# Side-chain replacements in a minibinder against a VapC family toxin

Target, a type II toxin-antitoxin system VapC family toxin from Planctomycetota: MIMVVDMSVVLAWYFEEAQTSKALGVLKLIGKNGVLVPELWWCELENGILMGERRARKTPTDSAAFLKLVRALPIETDQTPRRQISDRILDLGRQHQLTAYDATYLELAIRETVPLATFDEALRRSARAMGVSVMPTAG

Starting minibinder, 68 residues: SIKEEFKELLEYLEKVVKKFGKDSAGEFLLEAIENFKNADDSEEQMKASLKLLNHLVNAYVKFKKEEQ

A model of the two together, with the target as the first chain:
Amino acid sequence: MIMVVDMSVVLAWYFEEAQTSKALGVLKLIGKNGVLVPELWWCELENGILMGERRARKTPTDSAAFLKLVRALPIETDQTPRRQISDRILDLGRQHQLTAYDATYLELAIRETVPLATFDEALRRSARAMGVSVMPTAG
Amino acid sequence: SIKEEFKELLEYLEKVVKKFGKDSAGEFLLEAIENFKNADDSEEQMKASLKLLNHLVNAYVKFKKEEQ
């Protein structure tokens, strides 16, 4: 089954040793079905890489290795124009007190009727309230 | 050579992952290791790749032991 995966999960592979094991558990669930992401996901990946170089003692060669790993994933990017979903994103953000970034992930999971993988507790709570399956499940 | 040592270290990581049988996370790691092993990378890039893969394999081992 294809799954929406937010950037917190993917960055945990790279940065957060405490959560890396749980984040690899998400890979077990993804299998061959793939990862579905909104377009902003790529910008968030690039930002995570830059912050790693500025704050977390990563080098550009570390970043290149990580990008090579991420690009090997079966990733599909949502092609829906932003202006077609903007009202839904704003409604979800208002309803659940989410940033537009988090609401974008939630809107995509709802629209595509697929699970959402995230470590963000506000996003997890909001997804469950909307009937979206959330990964990883509690350990 | 440095390239031969890199391949040997990656083959060790492959053996570690294979100890836990087949699952999709392990299969992804094995594919990633194979891709990095076959890349024509600089020494600096090979070191970064090994660092990343070692980190992920150690985390995978932890995940599998906790699952058991």

The site was mostly helical. On the target, Trp13, Leu27, Phe66 and Leu69 offered hydrophobic surface, while Lys28, Asp62 and Lys68 offered charges. The binder met them mainly with helices 2 and 3. All structures and outcomes below were computed, and none was measured at the bench. Each step was built on and compared with the incumbent, the best design up to that point.

## Histidine in place of Lys51 and tyrosine in place of His55

On a quick pass, these two helix 3 replacements seemed to hurt predicted binding. Lys51 had formed a salt bridge with target Asp62, while His55 had hydrogen-bonded to the backbone of target Trp13 and rested against target Thr20. The variant could not be placed reliably. A mostly neutral histidine at 51 or a longer ring at 55 could have disrupted those pairings, but their effects were not separated.

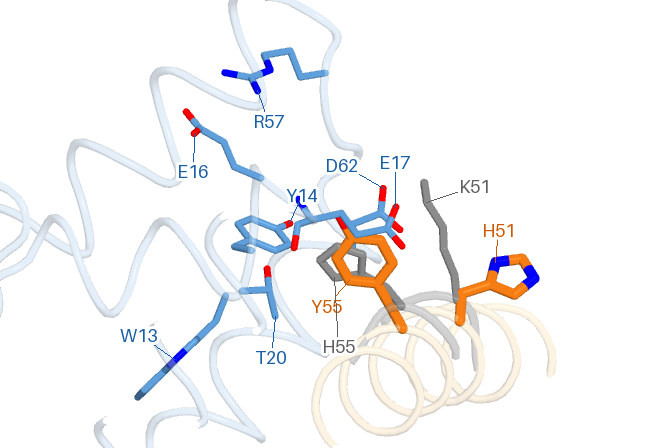
Histidine in place of Lys51 and tyrosine in place of His55, with old side chains gray, new ones orange, and target residues including Trp13, Thr20 and Asp62 blue. Only one of the repeated predictions is pictured each time, with dashes for its possible hydrogen bonds; the description keeps to bonds found in a majority of the models.

## Valine in place of Phe36

The sequence containing valine in place of Phe36 was predicted to bind more tightly and became the incumbent. From helix 2, the ring had lain against target Ala65 and Lys68, whereas valine made no lasting contact. Elsewhere, binder Ser24 reached target Gly31, and binder Gln45 gained a hydrogen bond to the backbone of target Thr61. The smaller side chain may have let this version of the binder settle differently.

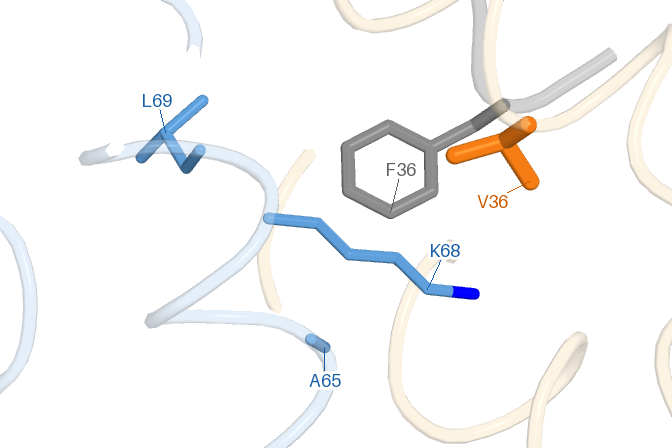
Valine in place of Phe36, with target Ala65, Lys68 and Leu69.

## Phenylalanine in place of Leu52

With phenylalanine in place of Leu52, modelled binding was far weaker than in the incumbent. The helix 3 leucine had nestled against target Ala65, Phe66 and Leu69. The ring kept the latter two but traded Ala65 for target Trp13 and Tyr14, and binder Glu44 left target Thr61. In this background, the extra bulk may have shifted the helix unfavorably.

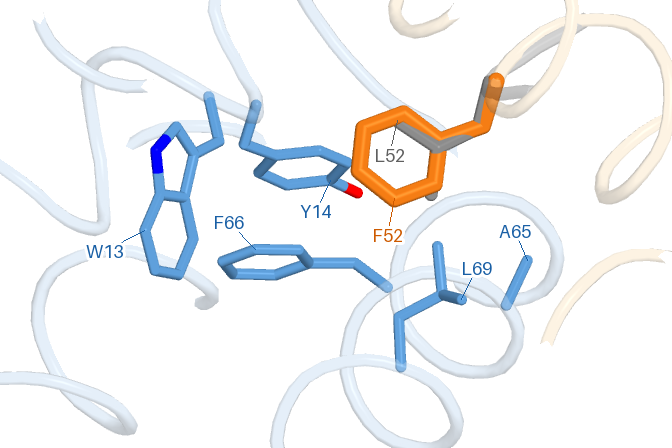
Phenylalanine in place of Leu52, with target Trp13, Tyr14, Ala65, Phe66 and Leu69.

## Proline in place of Leu52

Consider proline in place of Leu52, which greatly worsened predicted binding. No dependable bound arrangement emerged. Proline lacks the backbone hydrogen-bond donor that a helix needs, so it probably distorted helix 3 as well as removing leucine's hydrophobic contacts.

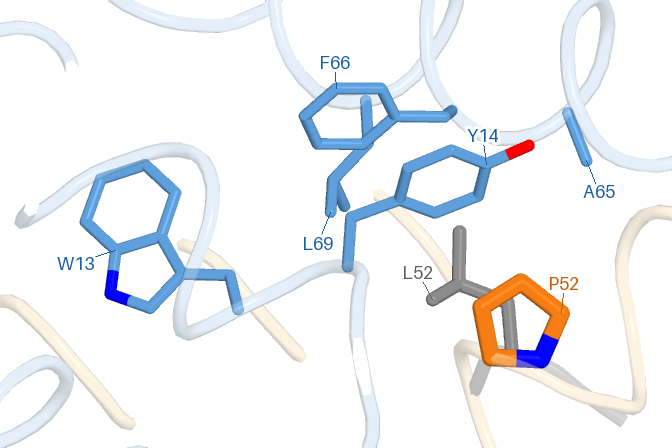
Proline in place of Leu52, laid onto the earlier design's pose, with target Ala65, Phe66 and Leu69.

## Lysine in place of His55

A quick look at lysine in place of His55 showed a large loss in expected binding. Histidine had bonded to the backbone of target Trp13 and lain against target Glu16 and Thr20. Lysine only grazed target Trp13, Tyr14 and Thr20, and the binder's Gln45 hydrogen bond and Lys51 salt bridge also disappeared. A flexible chain apparently could not substitute for a compact ring with a well-positioned donor.

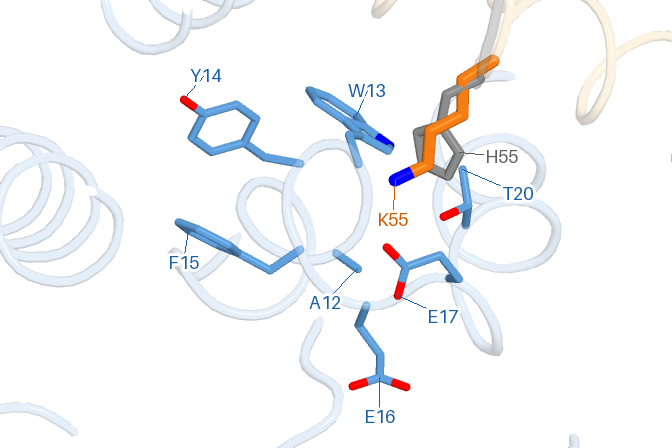
Lysine in place of His55, with target Trp13, Tyr14, Glu16 and Thr20.

## Phenylalanine in place of Leu52 and histidine in place of Ala59

The sequence containing both helix 3 replacements was computed to bind more tightly, and both were carried forward. Phe52 kept leucine's contacts with target Ala65, Phe66 and Leu69 and added target Tyr14. Ala59 had only touched target Thr20. Histidine kept that contact and hydrogen-bonded to target Glu16 and Ser21, although binder His55 lost its own contact with Thr20.

Phe52 alone had fared badly, so adding His59 made the difference, perhaps by holding the helix where the larger ring could fit. His59 was not tested with leucine at 52.

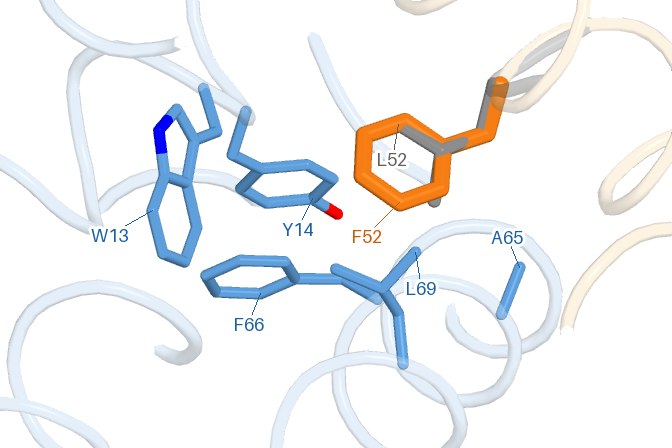
Phenylalanine in place of Leu52, with target Tyr14, Ala65, Phe66 and Leu69.

## Phenylalanine in place of Tyr60

In the variant with phenylalanine in place of Tyr60, predicted binding was much weaker than in the incumbent. Both rings merely brushed target Leu24 from helix 3, but binder Phe52 lost contact with target Ala65. The contacts at position 60 did not explain why the hydroxyl mattered.

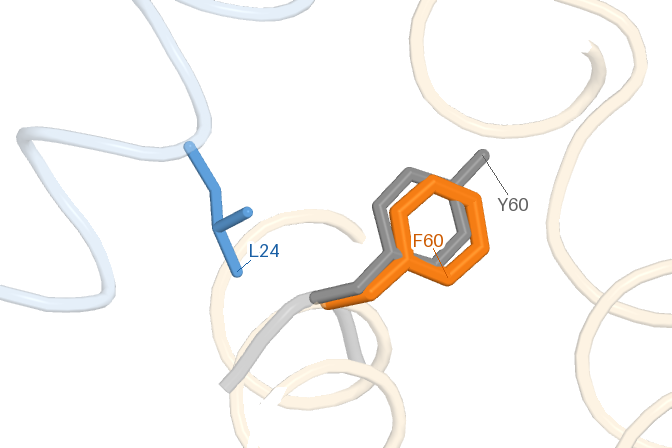
Phenylalanine in place of Tyr60, with target Leu24.

## Phenylalanine in place of Lys62

Take phenylalanine in place of Lys62, which sharply worsened modelled binding. The helix 3 lysine had leaned on target Ser21, and the variant's position on the target was uncertain. A rigid, nonpolar ring may have been a poor match for this polar spot.

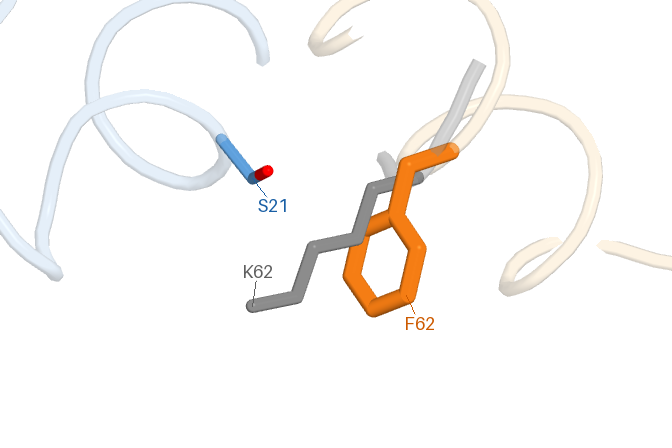
Phenylalanine in place of Lys62, with target Ser21.

## Methionine in place of Phe28

At a glance, methionine in place of Phe28 seemed to hurt predicted binding badly. The helix 2 ring had spanned target Leu27, Leu69, Ala72 and Leu73, of which methionine reached only Leu27 and Leu73. Both side chains are hydrophobic, so this patch probably needed the breadth of the ring.

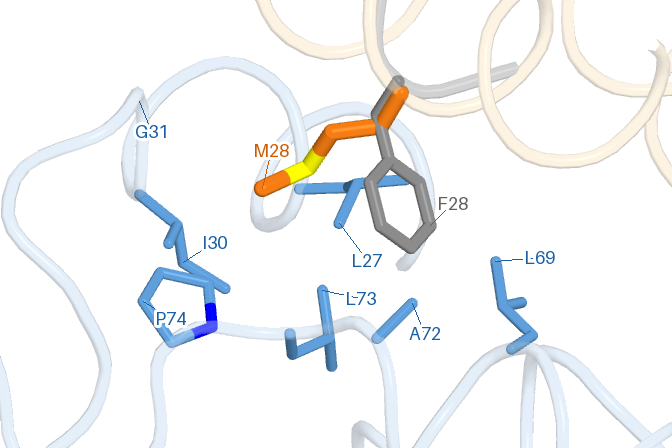
Methionine in place of Phe28, with target Leu27, Leu69, Ala72 and Leu73.

## Glycine in place of Asp41

The sequence containing glycine in place of Asp41 was expected to bind far more loosely. The loop aspartate had formed a salt bridge with target Lys68. Glycine held no stable contact, and binder Gln45 lost both its hydrogen bond and its packing with target Thr61. Removing the charge and loosening the loop may have unsettled the start of helix 3.

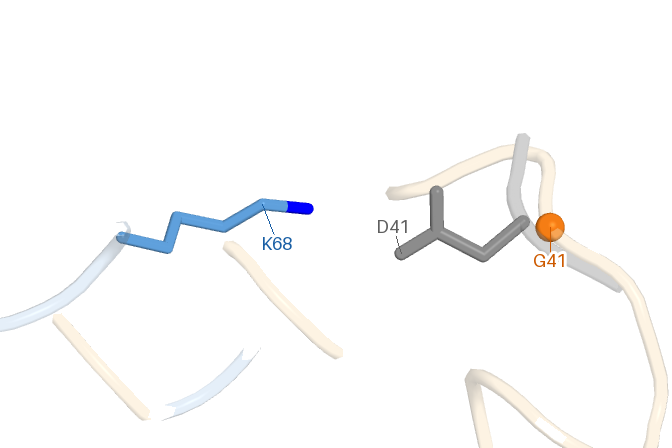
Glycine in place of Asp41, with target Lys68.

## Tyrosine in place of Ala48

With tyrosine in place of Ala48, computed binding was far weaker than in the incumbent. Alanine's methyl group, on helix 3, had sat against target Thr61. The variant gave no trustworthy pose, plausibly because the gap was too narrow for an aromatic ring.

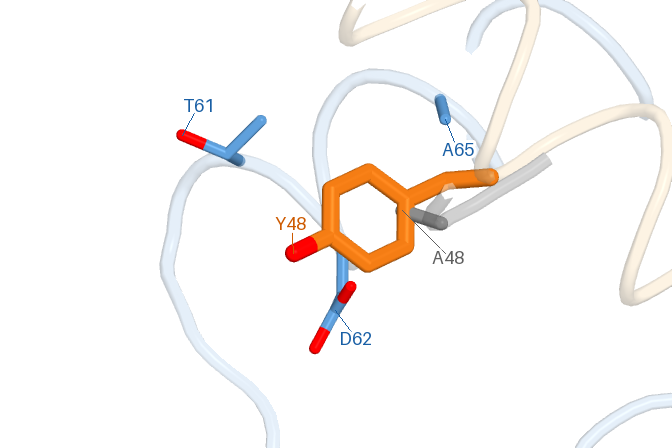
Tyrosine in place of Ala48, with target Thr61, Asp62 and Ala65.

## Lysine in place of Glu11

Consider lysine in place of Glu11, which improved predicted binding and joined the incumbent. Neither residue, on helix 1, made steady contact with the target, so the contacts did not explain the gain. The charge reversal may have acted through the binder's own fold or overall charge.

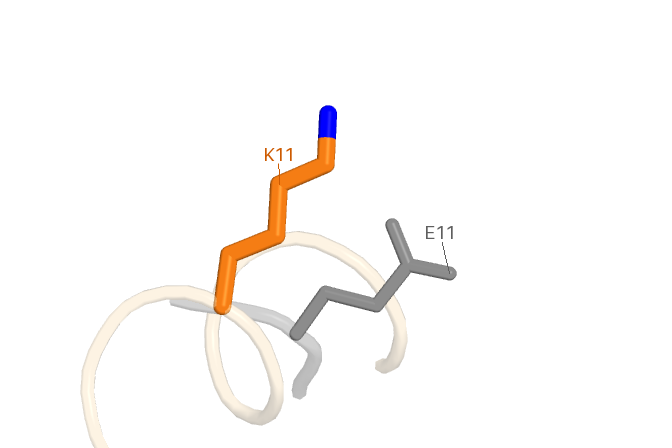
Lysine in place of Glu11, with the old binder laid onto the new pose and no target residue close enough to draw.

## Phenylalanine in place of Val36

On a quick pass, phenylalanine in place of Val36 seemed to help modelled binding, and it was kept. Valine had only skimmed target Lys68, whereas the restored helix 2 ring covered target Ala65, Lys68 and Leu69, the last of which it had not reached in the starting design.

Removing this same ring had helped earlier, but the binder had since acquired Lys11, Phe52 and His59. The preferred size at 36 therefore appeared to depend on the rest of the sequence.

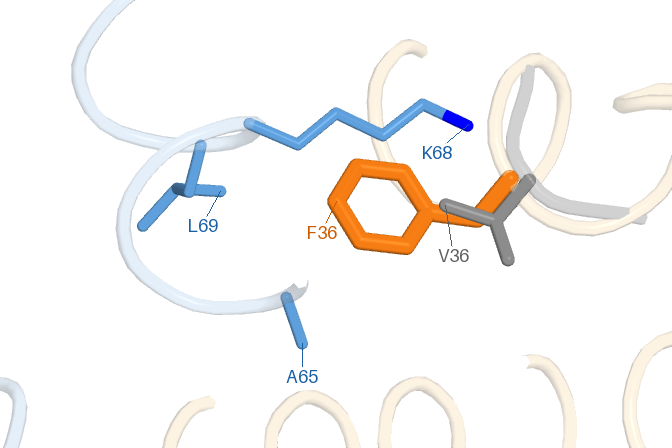
Phenylalanine in place of Val36, with target Ala65, Lys68 and Leu69.

## Tyrosine in place of Phe52 and isoleucine in place of Leu56

The sequence containing these two helix 3 replacements was predicted to bind much more loosely. Phe52 had contacted target Tyr14, Ala65, Phe66 and Leu69, and binder Leu56 had met target Trp13 and Leu69. No reliable complex emerged. A buried hydroxyl or a beta-branched side chain could each have disturbed this hydrophobic cluster, but neither was tested alone.

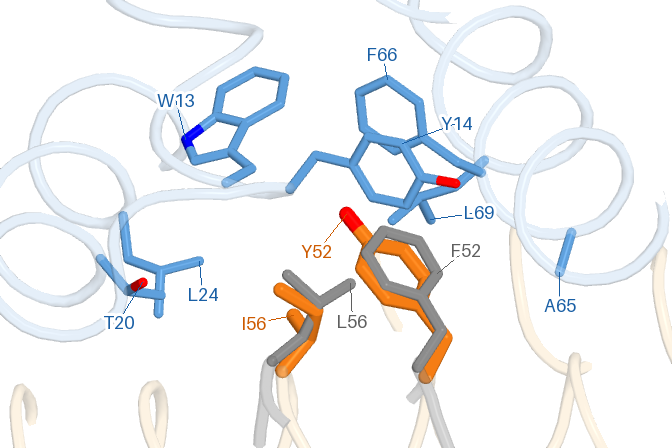
Tyrosine in place of Phe52 and isoleucine in place of Leu56, with target Trp13, Tyr14, Phe66 and Leu69.

## Tyrosine in place of Phe63

In the variant with tyrosine in place of Phe63, expected binding was far weaker than in the incumbent. Late in helix 3, phenylalanine had lain across target Ser21, Gly25 and Lys28, and tyrosine lost the Lys28 contact. Binder Phe36 also left target Leu69, and the salt bridge from binder Asp41 to target Lys68 broke. Accommodating the hydroxyl may have tilted the whole binder.

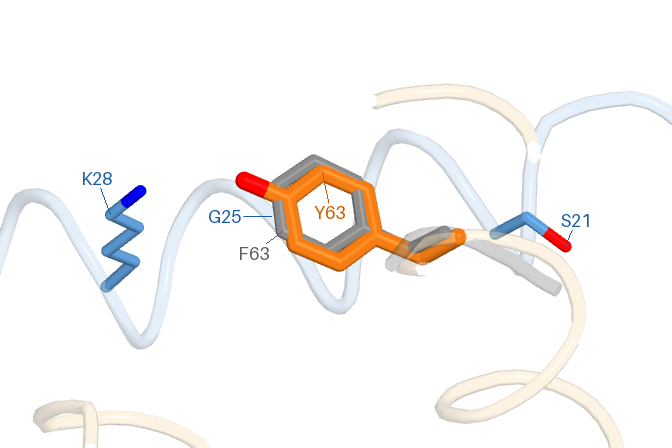
Tyrosine in place of Phe63, with target Ser21, Gly25 and Lys28.

## Tyrosine in place of Phe36

Take tyrosine in place of Phe36, which left predicted binding about the same and was not adopted. The helix 2 ring still covered target Ala65, Lys68 and Leu69, and it added hydrogen bonds to the backbones of Ala65 and Leu69. Those bonds may only have repaid the cost of taking the hydroxyl out of water.

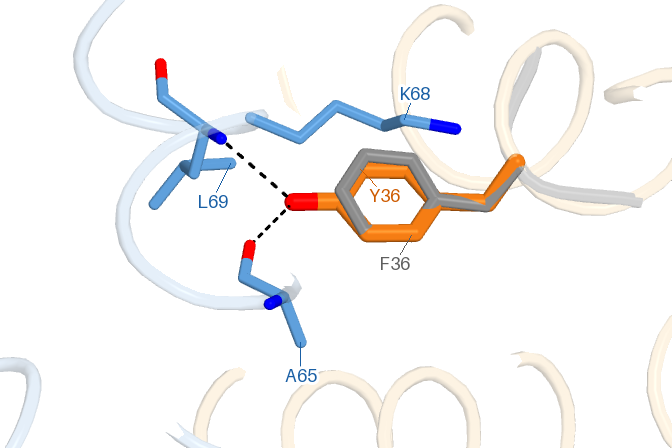
Tyrosine in place of Phe36, with target Ala65, Lys68 and Leu69.

## The final design

The best design carried lysine in place of Glu11, phenylalanine in place of Leu52 and histidine in place of Ala59, with its original Phe36 restored. It was predicted to bind far better than the starting design, and its interface was modelled with confidence.

Final sequence: SIKEEFKELLKYLEKVVKKFGKDSAGEFLLEAIENFKNADDSEEQMKASLKFLNHLVNHYVKFKKEEQ

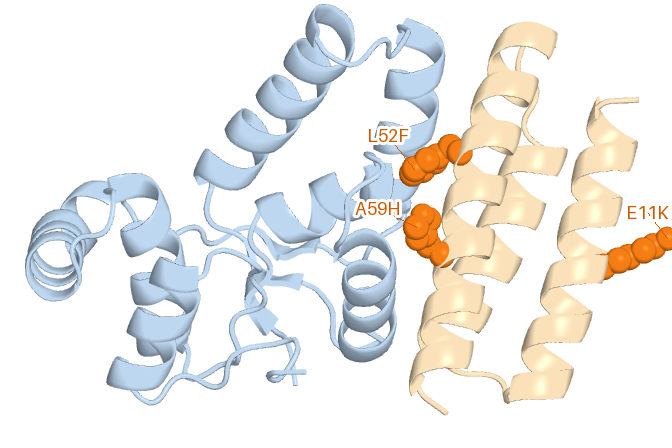
The whole final complex, with the target pale blue, the binder pale orange, and side chains that differ from the start as orange spheres.

## What this target wants from a binder

The predictions favored a hydrophobic center, with binder Phe28, Phe36, Phe52 and Leu56 gathered around target Leu69. Phe52 was favored only alongside His59. A ring at 36 won only in the later background, where tyrosine served about equally well.

Around that center, the favored design used histidines at 55 and 59 to hydrogen-bond with the target's Trp13 backbone, Glu16 and Ser21. Binder Asp41, Lys51 and Glu67 paired with target Lys68, Asp62 and Lys28, respectively. The predictions also preferred the binder's small Ala48, along with Tyr60, Lys62, Phe63 and, away from the interface, Lys11.

They argued against methionine at 28, glycine at 41, a bulky ring at 48 or 62, proline at 52 and lysine at 55. Even removing a hydroxyl at 60 or adding one at 63 carried a large predicted cost.